# Refining a nanobody against an anti-sigma factor antagonist

The target was an anti-sigma factor antagonist from Chloroflexota. The site was a mostly helical surface combining small, hydrophobic and positively charged residues.

Target sequence: MEHTTRQSDQVTVVELSGEIDVSCAPQLKDLLLGLLDEGKNQLLVDLGNVSFMDSTALGIFANAFKRAQRAGGDIKFANPREELRRVFSITQTDKIFSIFDSVDEGLSSFQ

Starting nanobody sequence: EVQLVESGGGLVQAGGSLRLSCVASGITDTDSFRAWYRQPPGNERDWVATIIDRRTAYADSVKGRFTVSRDNAKNTLYLQMNSLEPEDTATYYCWDLYYDIWGQGTLVTVSS

The two are predicted to dock like this:
Amino acid sequence: MEHTTRQSDQVTVVELSGEIDVSCAPQLKDLLLGLLDEGKNQLLVDLGNVSFMDSTALGIFANAFKRAQRAGGDIKFANPREELRRVFSITQTDKIFSIFDSVDEGLSSFQ
Amino acid sequence: EVQLVESGGGLVQAGGSLRLSCVASGITDTDSFRAWYRQPPGNERDWVATIIDRRTAYADSVKGRFTVSRDNAKNTLYLQMNSLEPEDTATYYCWDLYYDIWGQGTLVTVSS
């Protein structure tokens, strides 16, 4: 799993790429919790280059989401490929998470 | 070891109420993403309700009748089921997203 981050106003955009599974769990957890510890609690996760995601990855996102919400922020997702849309649907995590078709739409939602 | 154990199922008459419990062991994050599913006889497992922290969501078929909640001190997830109908007859399972594990289920039978 590779990642980059950038700031857009008060929103931190986290671009992820590759496969996100149990092998990446420590890296993903450290990335998200690190941002939250820095006070960056408005996160937009760009999934455009993510080819695979499992329940462990979703569980890490869910835990970070909970922490962001408690800090008055949020974690939202943008640009998932069709396969990832099915993961959100099958797990019913799309009932809790805000998922956008594009990064621009995701950014606008924080305003 | 990580385990989920459901309880509280049984026979209840239509219009009645029942509260299911799901006790988690071996899990240190007591407010994680968990869900209730149900499997009617001869059918596939259907989503019922989801909770993370204080946020909840429900299937349309149970909205307004079922309430999911949890007691973090007891590491226990609850499903309060009111106004039960025969169509609610199923084996009810709890699920933890992070570990991707299921309990063994508890049978609820709603008689007309």

All structures and binding effects described here were predicted by computation, not measured in a laboratory. Every swap was made in the binder, and each mutant was built from and compared with the best design so far.

## 1. Glycine in place of Ser32

The binder's Ser32, in CDR1, made no steady contact with the target. Following the swap to glycine, the complex showed greatly improved predicted binding, and this mutant became the best design so far.

Gly32 only grazed target Lys66, and binder Tyr98 lost contact with target Ile60, so the contacts did not explain the gain. Glycine may have let the loop bend more comfortably.

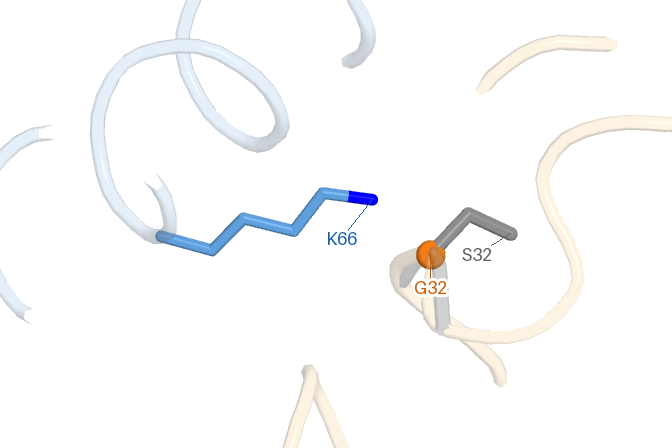
Glycine (orange) in place of Ser32 (gray), with target Lys66 (blue). Throughout, dashed lines are the polar contacts of just the one model drawn; only those that persist from model to model count as bonds in the text.

## 2. Valine in place of Phe33, tryptophan in place of Tyr98

Phe33 rested against target Ala62, Thr93 and Ile96. Tyr98, in CDR3, lay against target Thr56 and Gly59, with a backbone hydrogen bond to the former. Together, these swaps in the binder sharply weakened predicted binding and were dropped.

No reliable bound structure emerged, and the effects of shrinking one aromatic residue and enlarging another could not be separated.

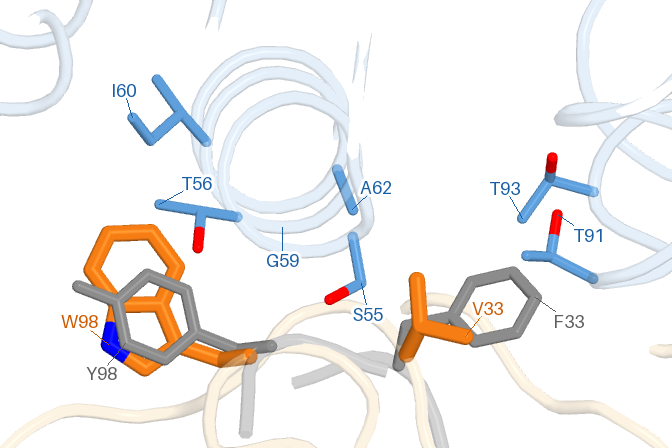
Valine in place of Phe33 and tryptophan in place of Tyr98, near target Thr56, Gly59, Ala62 and Thr93.

## 3. Glutamate in place of Tyr98

This swap changed only the tyrosine covering target Thr56 and Gly59. For the glutamate mutant, the interface was predicted to bind worse, so tyrosine stayed.

Glu98 merely brushed target Ser55, Thr56 and Gly59. Binder Asp100 gained a hydrogen bond to target Ser55, while binder Leu97 lost its own. A broad ring probably covered this uncharged patch better than a flexible acid could.

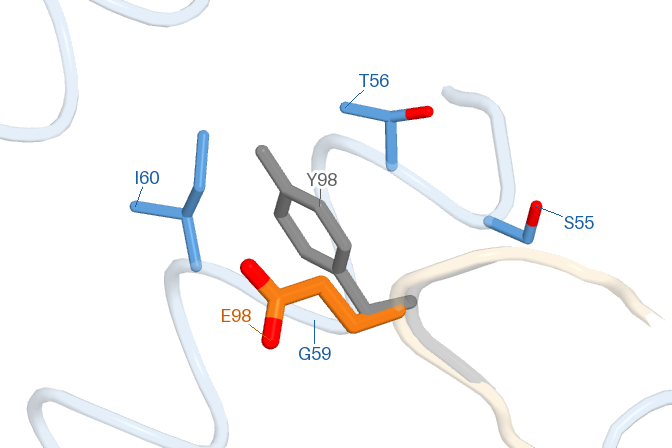
Glutamate in place of Tyr98, with target Ser55, Thr56, Gly59 and Ile60.

## 4. Serine in place of Arg55

Arg55, in CDR2, leaned on target Phe65 and Ile96 and hydrogen-bonded to Gln69. The serine mutant's predicted grip was about as tight as before, and it was not adopted.

Serine scarcely reached target Gln69 and Ile96. Arginine's contacts apparently added little overall, perhaps because ordering a long side chain has a cost.

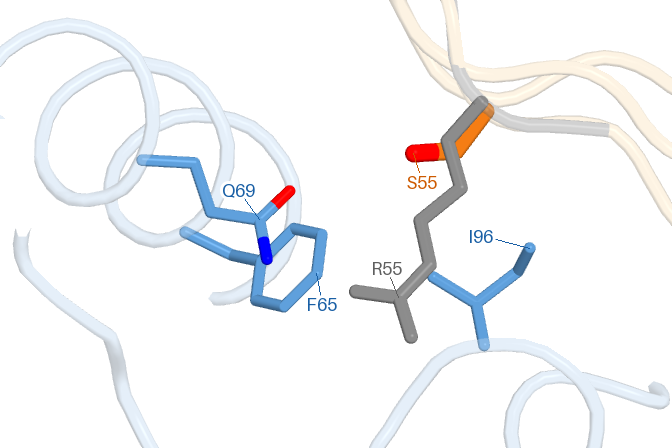
Serine in place of Arg55, with target Phe65, Gln69 and Ile96.

## 5. Glycine in place of Asp53, valine in place of Thr56

In CDR2, Asp53 lay against target Lys66 and formed a salt bridge with Arg70, while the binder's Thr56 grazed target Ile96. After both swaps, computed affinity was much lower, and neither was kept.

Gly53 made no salt bridge, Val56 had no steady contact, and binder Phe33 and Leu97 lost contacts too. The missing charge was a plausible cause, though this pair did not isolate it.

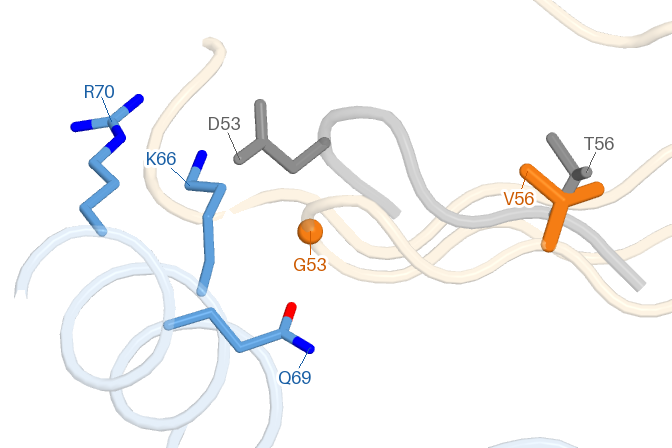
Glycine in place of Asp53 and valine in place of binder Thr56, with target Lys66, Gln69 and Arg70.

## 6. Isoleucine in place of Leu97

Leu97, in CDR3, nestled among target Ser55, Leu58, Gly59, Thr91 and Thr93, with a backbone hydrogen bond to Ser55. Following the swap, the complex showed severely impaired predicted binding, and leucine stayed.

The mutant could not be placed on the target with confidence. Isoleucine matches leucine in size but branches nearer the backbone, suggesting that shape mattered here.

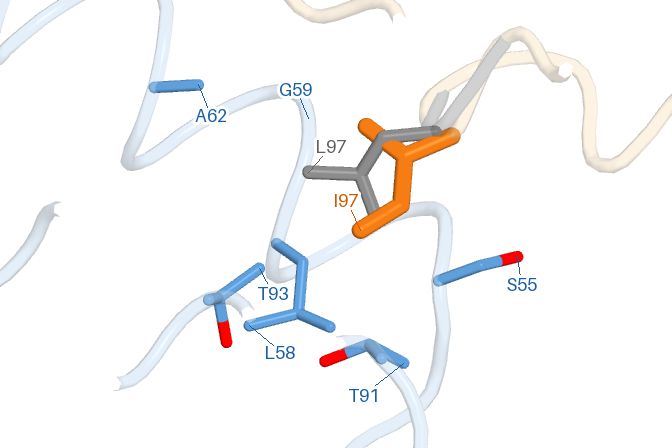
Isoleucine in place of Leu97, near target Ser55, Leu58, Gly59, Thr91 and Thr93.

## 7. Threonine in place of Phe33

The ring of Phe33, in CDR1, spanned target Ala62, Thr93 and Ile96. Threonine at this binder position greatly weakened modelled binding and was discarded.

Thr33 kept only a faint touch on target Ala62. New contacts, from binder Ile52 to target Phe97 and binder Ala57 to target Ile96, did not compensate. The small polar residue probably left hydrophobic surface uncovered.

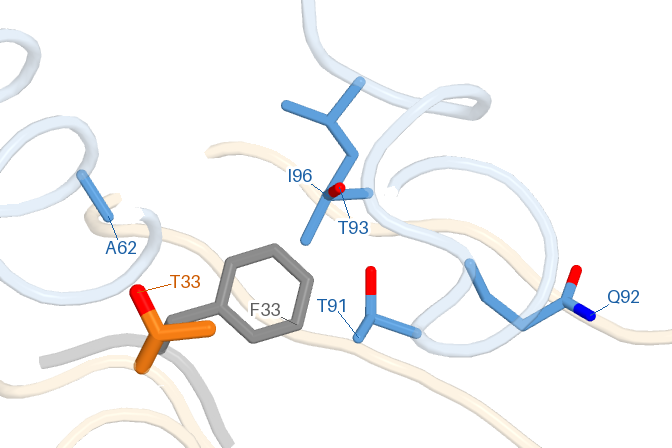
Threonine in place of Phe33, near target Ala62, Thr93 and Ile96.

## 8. Asparagine in place of Gly32

Gly32 made only glancing contact with target Lys66. For the asparagine mutant, the interface was predicted to bind worse, so glycine remained.

Asn32 just skimmed target Asn63 and Lys66. With serine and asparagine both trailing glycine, backbone freedom or a lack of bulk seemed more useful here than a polar group.

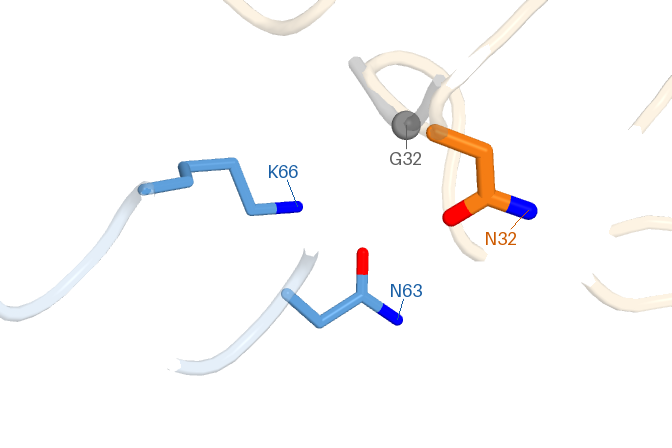
Asparagine in place of Gly32, with target Asn63 and Lys66.

## 9. Serine in place of Leu97

Leu97 bridged target Ser55, Leu58 and Gly59 on one side and Thr91 and Thr93 on the other. The serine mutant's computed grip was far looser, and it was set aside.

Ser97 kept the backbone hydrogen bond but lost the packing, and binder Asp29 and Asp31 each lost a salt bridge. Leucine's value therefore probably lay in filling space.

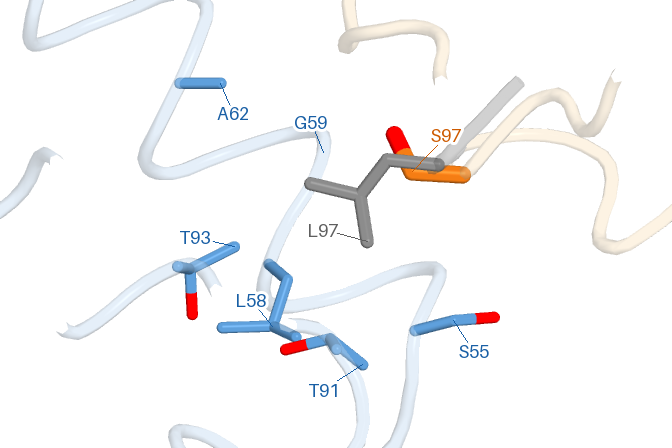
Serine in place of Leu97, near target Ser55, Leu58, Gly59, Thr91 and Thr93.

## 10. Leucine in place of Asp100

Asp100, in CDR3, sat against target Ser55. After the swap to leucine, predicted affinity was much lower, and aspartate was retained.

Leu100 touched target Ser55 and Thr56. However, binder Trp95 lost target Thr91, and binder Leu97 lost both its packing and its hydrogen bond with target Ser55. The bulkier, nonpolar residue may have displaced more valuable neighbours.

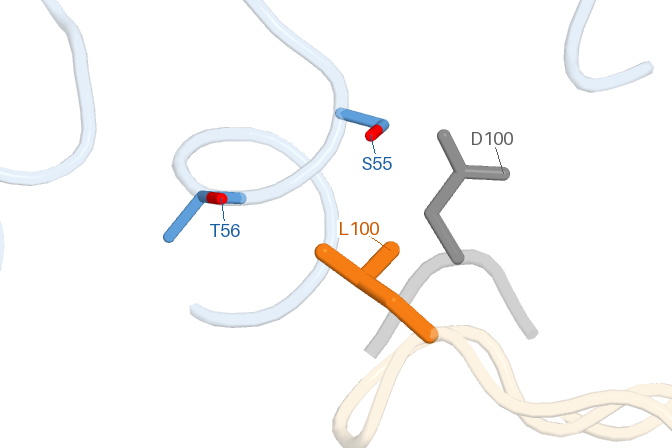
Leucine in place of Asp100, with target Ser55 and Thr56.

## 11. Leucine in place of Phe33, histidine in place of Ile52

Ile52, in CDR2, pressed on target Ala62, Phe65, Lys66 and Ile96, sharing Ala62 and Ile96 with binder Phe33. Following both swaps, the complex showed heavily impaired predicted binding, and the pair was dropped.

There was no trustworthy bound arrangement to inspect. Shrinking one residue while making its neighbour polar may have disrupted a shared hydrophobic cluster.

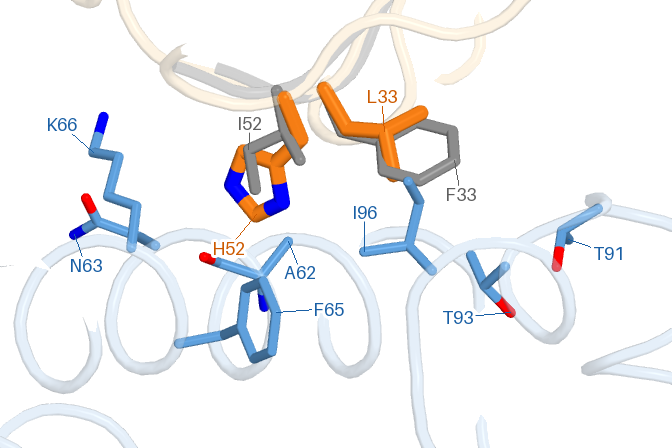
Leucine in place of Phe33 and histidine in place of Ile52, overlaid on the earlier pose near target Ala62, Phe65, Lys66 and Ile96.

## 12. Leucine in place of Phe33

Here only the ring facing target Ala62, Thr93 and Ile96 was replaced. This single swap in the binder weakened predicted binding and was not kept.

Leu33 held only target Ala62. It cost less than threonine, consistent with a need for hydrophobic bulk. The loss was also milder than in mutant 11, suggesting that histidine had added harm there.

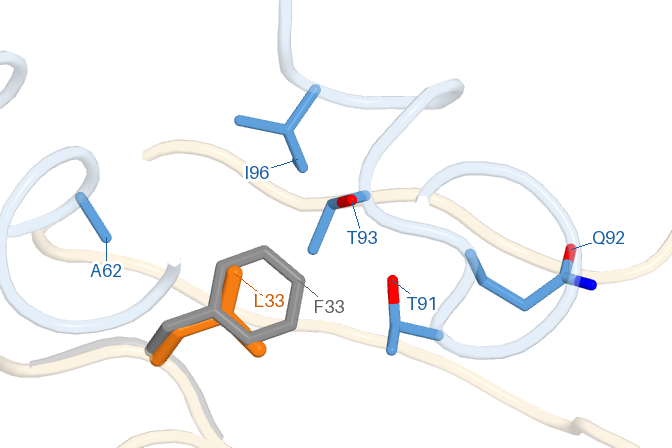
Leucine in place of Phe33, near target Ala62, Thr93 and Ile96.

## 13. Leucine in place of Ile52

Ile52 contacted target Ala62, Phe65, Lys66 and Ile96. For the leucine mutant, the interface was predicted to bind better, and Leu52 joined Gly32 in the best design so far.

Leucine touched the same residues, so the contacts alone gave no explanation. Branching farther from the backbone may have allowed a snugger fit.

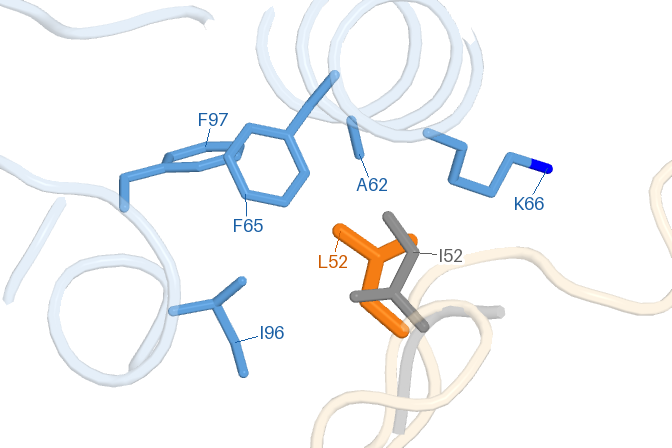
Leucine in place of Ile52, with target Ala62, Phe65, Lys66, Ile96 and Phe97.

## 14. Lysine in place of Leu97

Leu97 occupied the uncharged space lined by target Ser55, Leu58, Gly59, Thr91 and Thr93. The lysine mutant's modelled grip was far looser, so leucine stayed.

Its position on the target was uncertain. Burying a charge was probably costly, and the isoleucine, serine and lysine results together suggested a need for both leucine's shape and its nonpolar character.

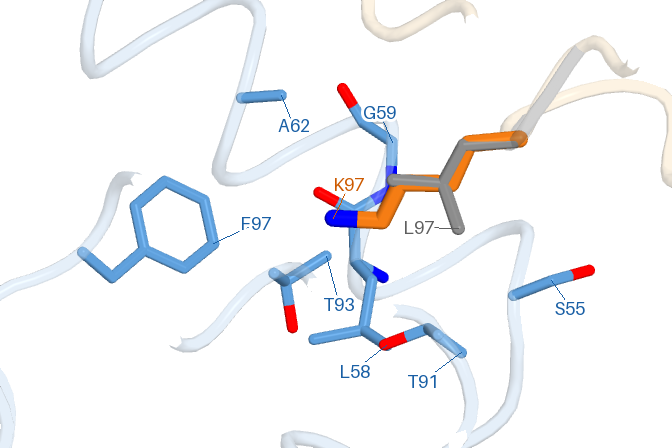
Lysine in place of Leu97, overlaid on the earlier pose near target Ser55, Leu58, Thr91 and Thr93.

## 15. Threonine in place of Asp53

Asp53 touched target Lys66 and paired its charge with Arg70. After the swap to threonine, expected affinity was much lower, and aspartate remained.

Thr53 still lay against target Lys66 but made no salt bridge. Both mutants lacking this aspartate fared badly, pointing to its negative charge as the likely asset.

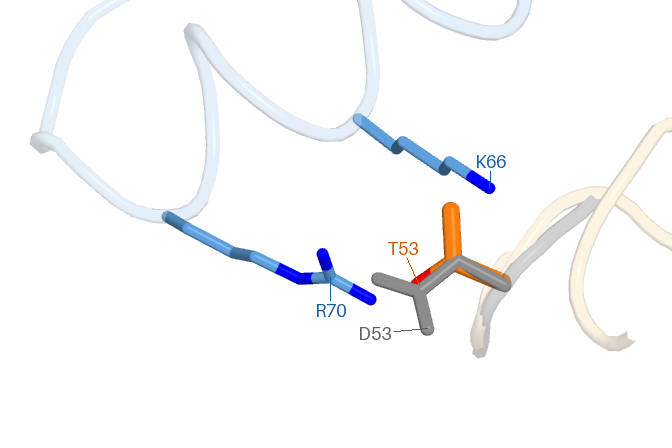
Threonine in place of Asp53, with target Lys66 and Arg70.

## 16. Asparagine in place of Arg55, proline in place of Ala57

In CDR2, Arg55 contacted target Phe65, Gln69 and Ile96, while binder Ala57 rested on target Lys95. Following both swaps, the complex showed improved predicted binding and became the best design so far.

Asn55 gave up target Phe65 but still touched Ile96 and hydrogen-bonded to Gln69. Pro57 reached both target Lys95 and Ile96. Elsewhere, binder Asp31 gained a backbone hydrogen bond to target Lys66, and binder Phe33 gained contact with target Ala62. Proline may have steadied the loop, but neither swap was tested alone.

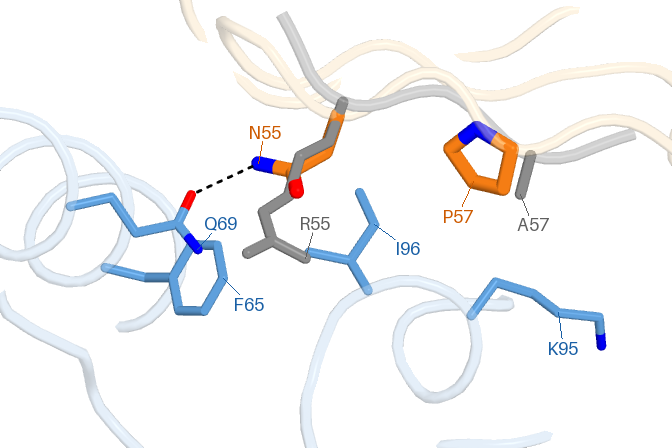
Asparagine in place of Arg55 and proline in place of Ala57, with target Phe65, Gln69, Lys95 and Ile96.

## 17. Phenylalanine in place of Leu52

Leu52 sat among target Ala62, Phe65, Lys66 and Ile96. Phenylalanine at this binder position weakened computed binding and was not adopted.

The ring reached the same residues, but binder Asp31 and Asn55 lost their hydrogen bonds, and binder Phe33 lost target Ala62. The extra bulk probably pushed these neighbours away from their partners.

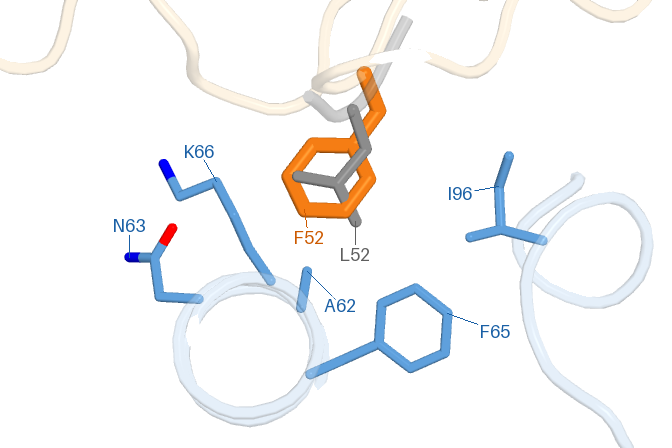
Phenylalanine in place of Leu52, near target Ala62, Phe65, Lys66 and Ile96.

## The final design

Mutant 16 was the best overall, carrying Gly32, Leu52, Asn55 and Pro57. Its interface was modelled with confidence, and its predicted binding was far better than that of the starting nanobody.

Final sequence: EVQLVESGGGLVQAGGSLRLSCVASGITDTDGFRAWYRQPPGNERDWVATILDRNTPYADSVKGRFTVSRDNAKNTLYLQMNSLEPEDTATYYCWDLYYDIWGQGTLVTVSS

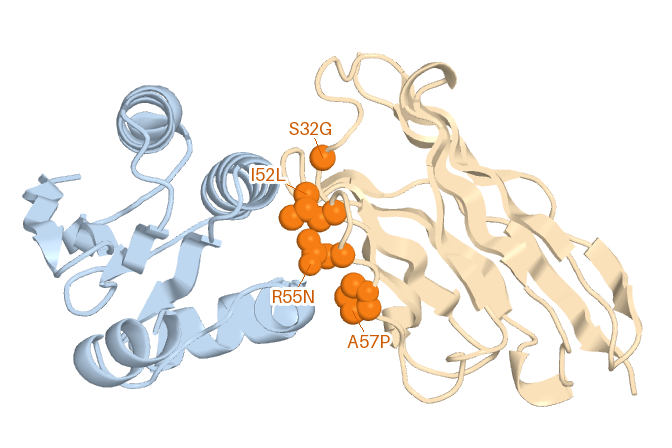
The final complex, with the target pale blue, the binder pale orange and the side chains that differ from the start as orange spheres.

## What this target wants from a binder

The predictions favored a closely fitted hydrophobic centre on the binder: an aromatic ring at 33, leucine at 52 against target Phe65 and Ile96, and leucine at 97 against target Leu58 and Thr91. Around it, they favored a negative charge at binder position 53 facing target Arg70, tyrosine at 98, aspartate at 100 and glycine at 32. Binder position 55 was more tolerant, and asparagine there was favored in combination with proline at 57.

They argued against smaller residues at 33, an aromatic ring at 52, removing the charge at 53, glutamate at 98 and leucine at 100. At 97, they disfavored polar and charged side chains, and even leucine's isomer, isoleucine.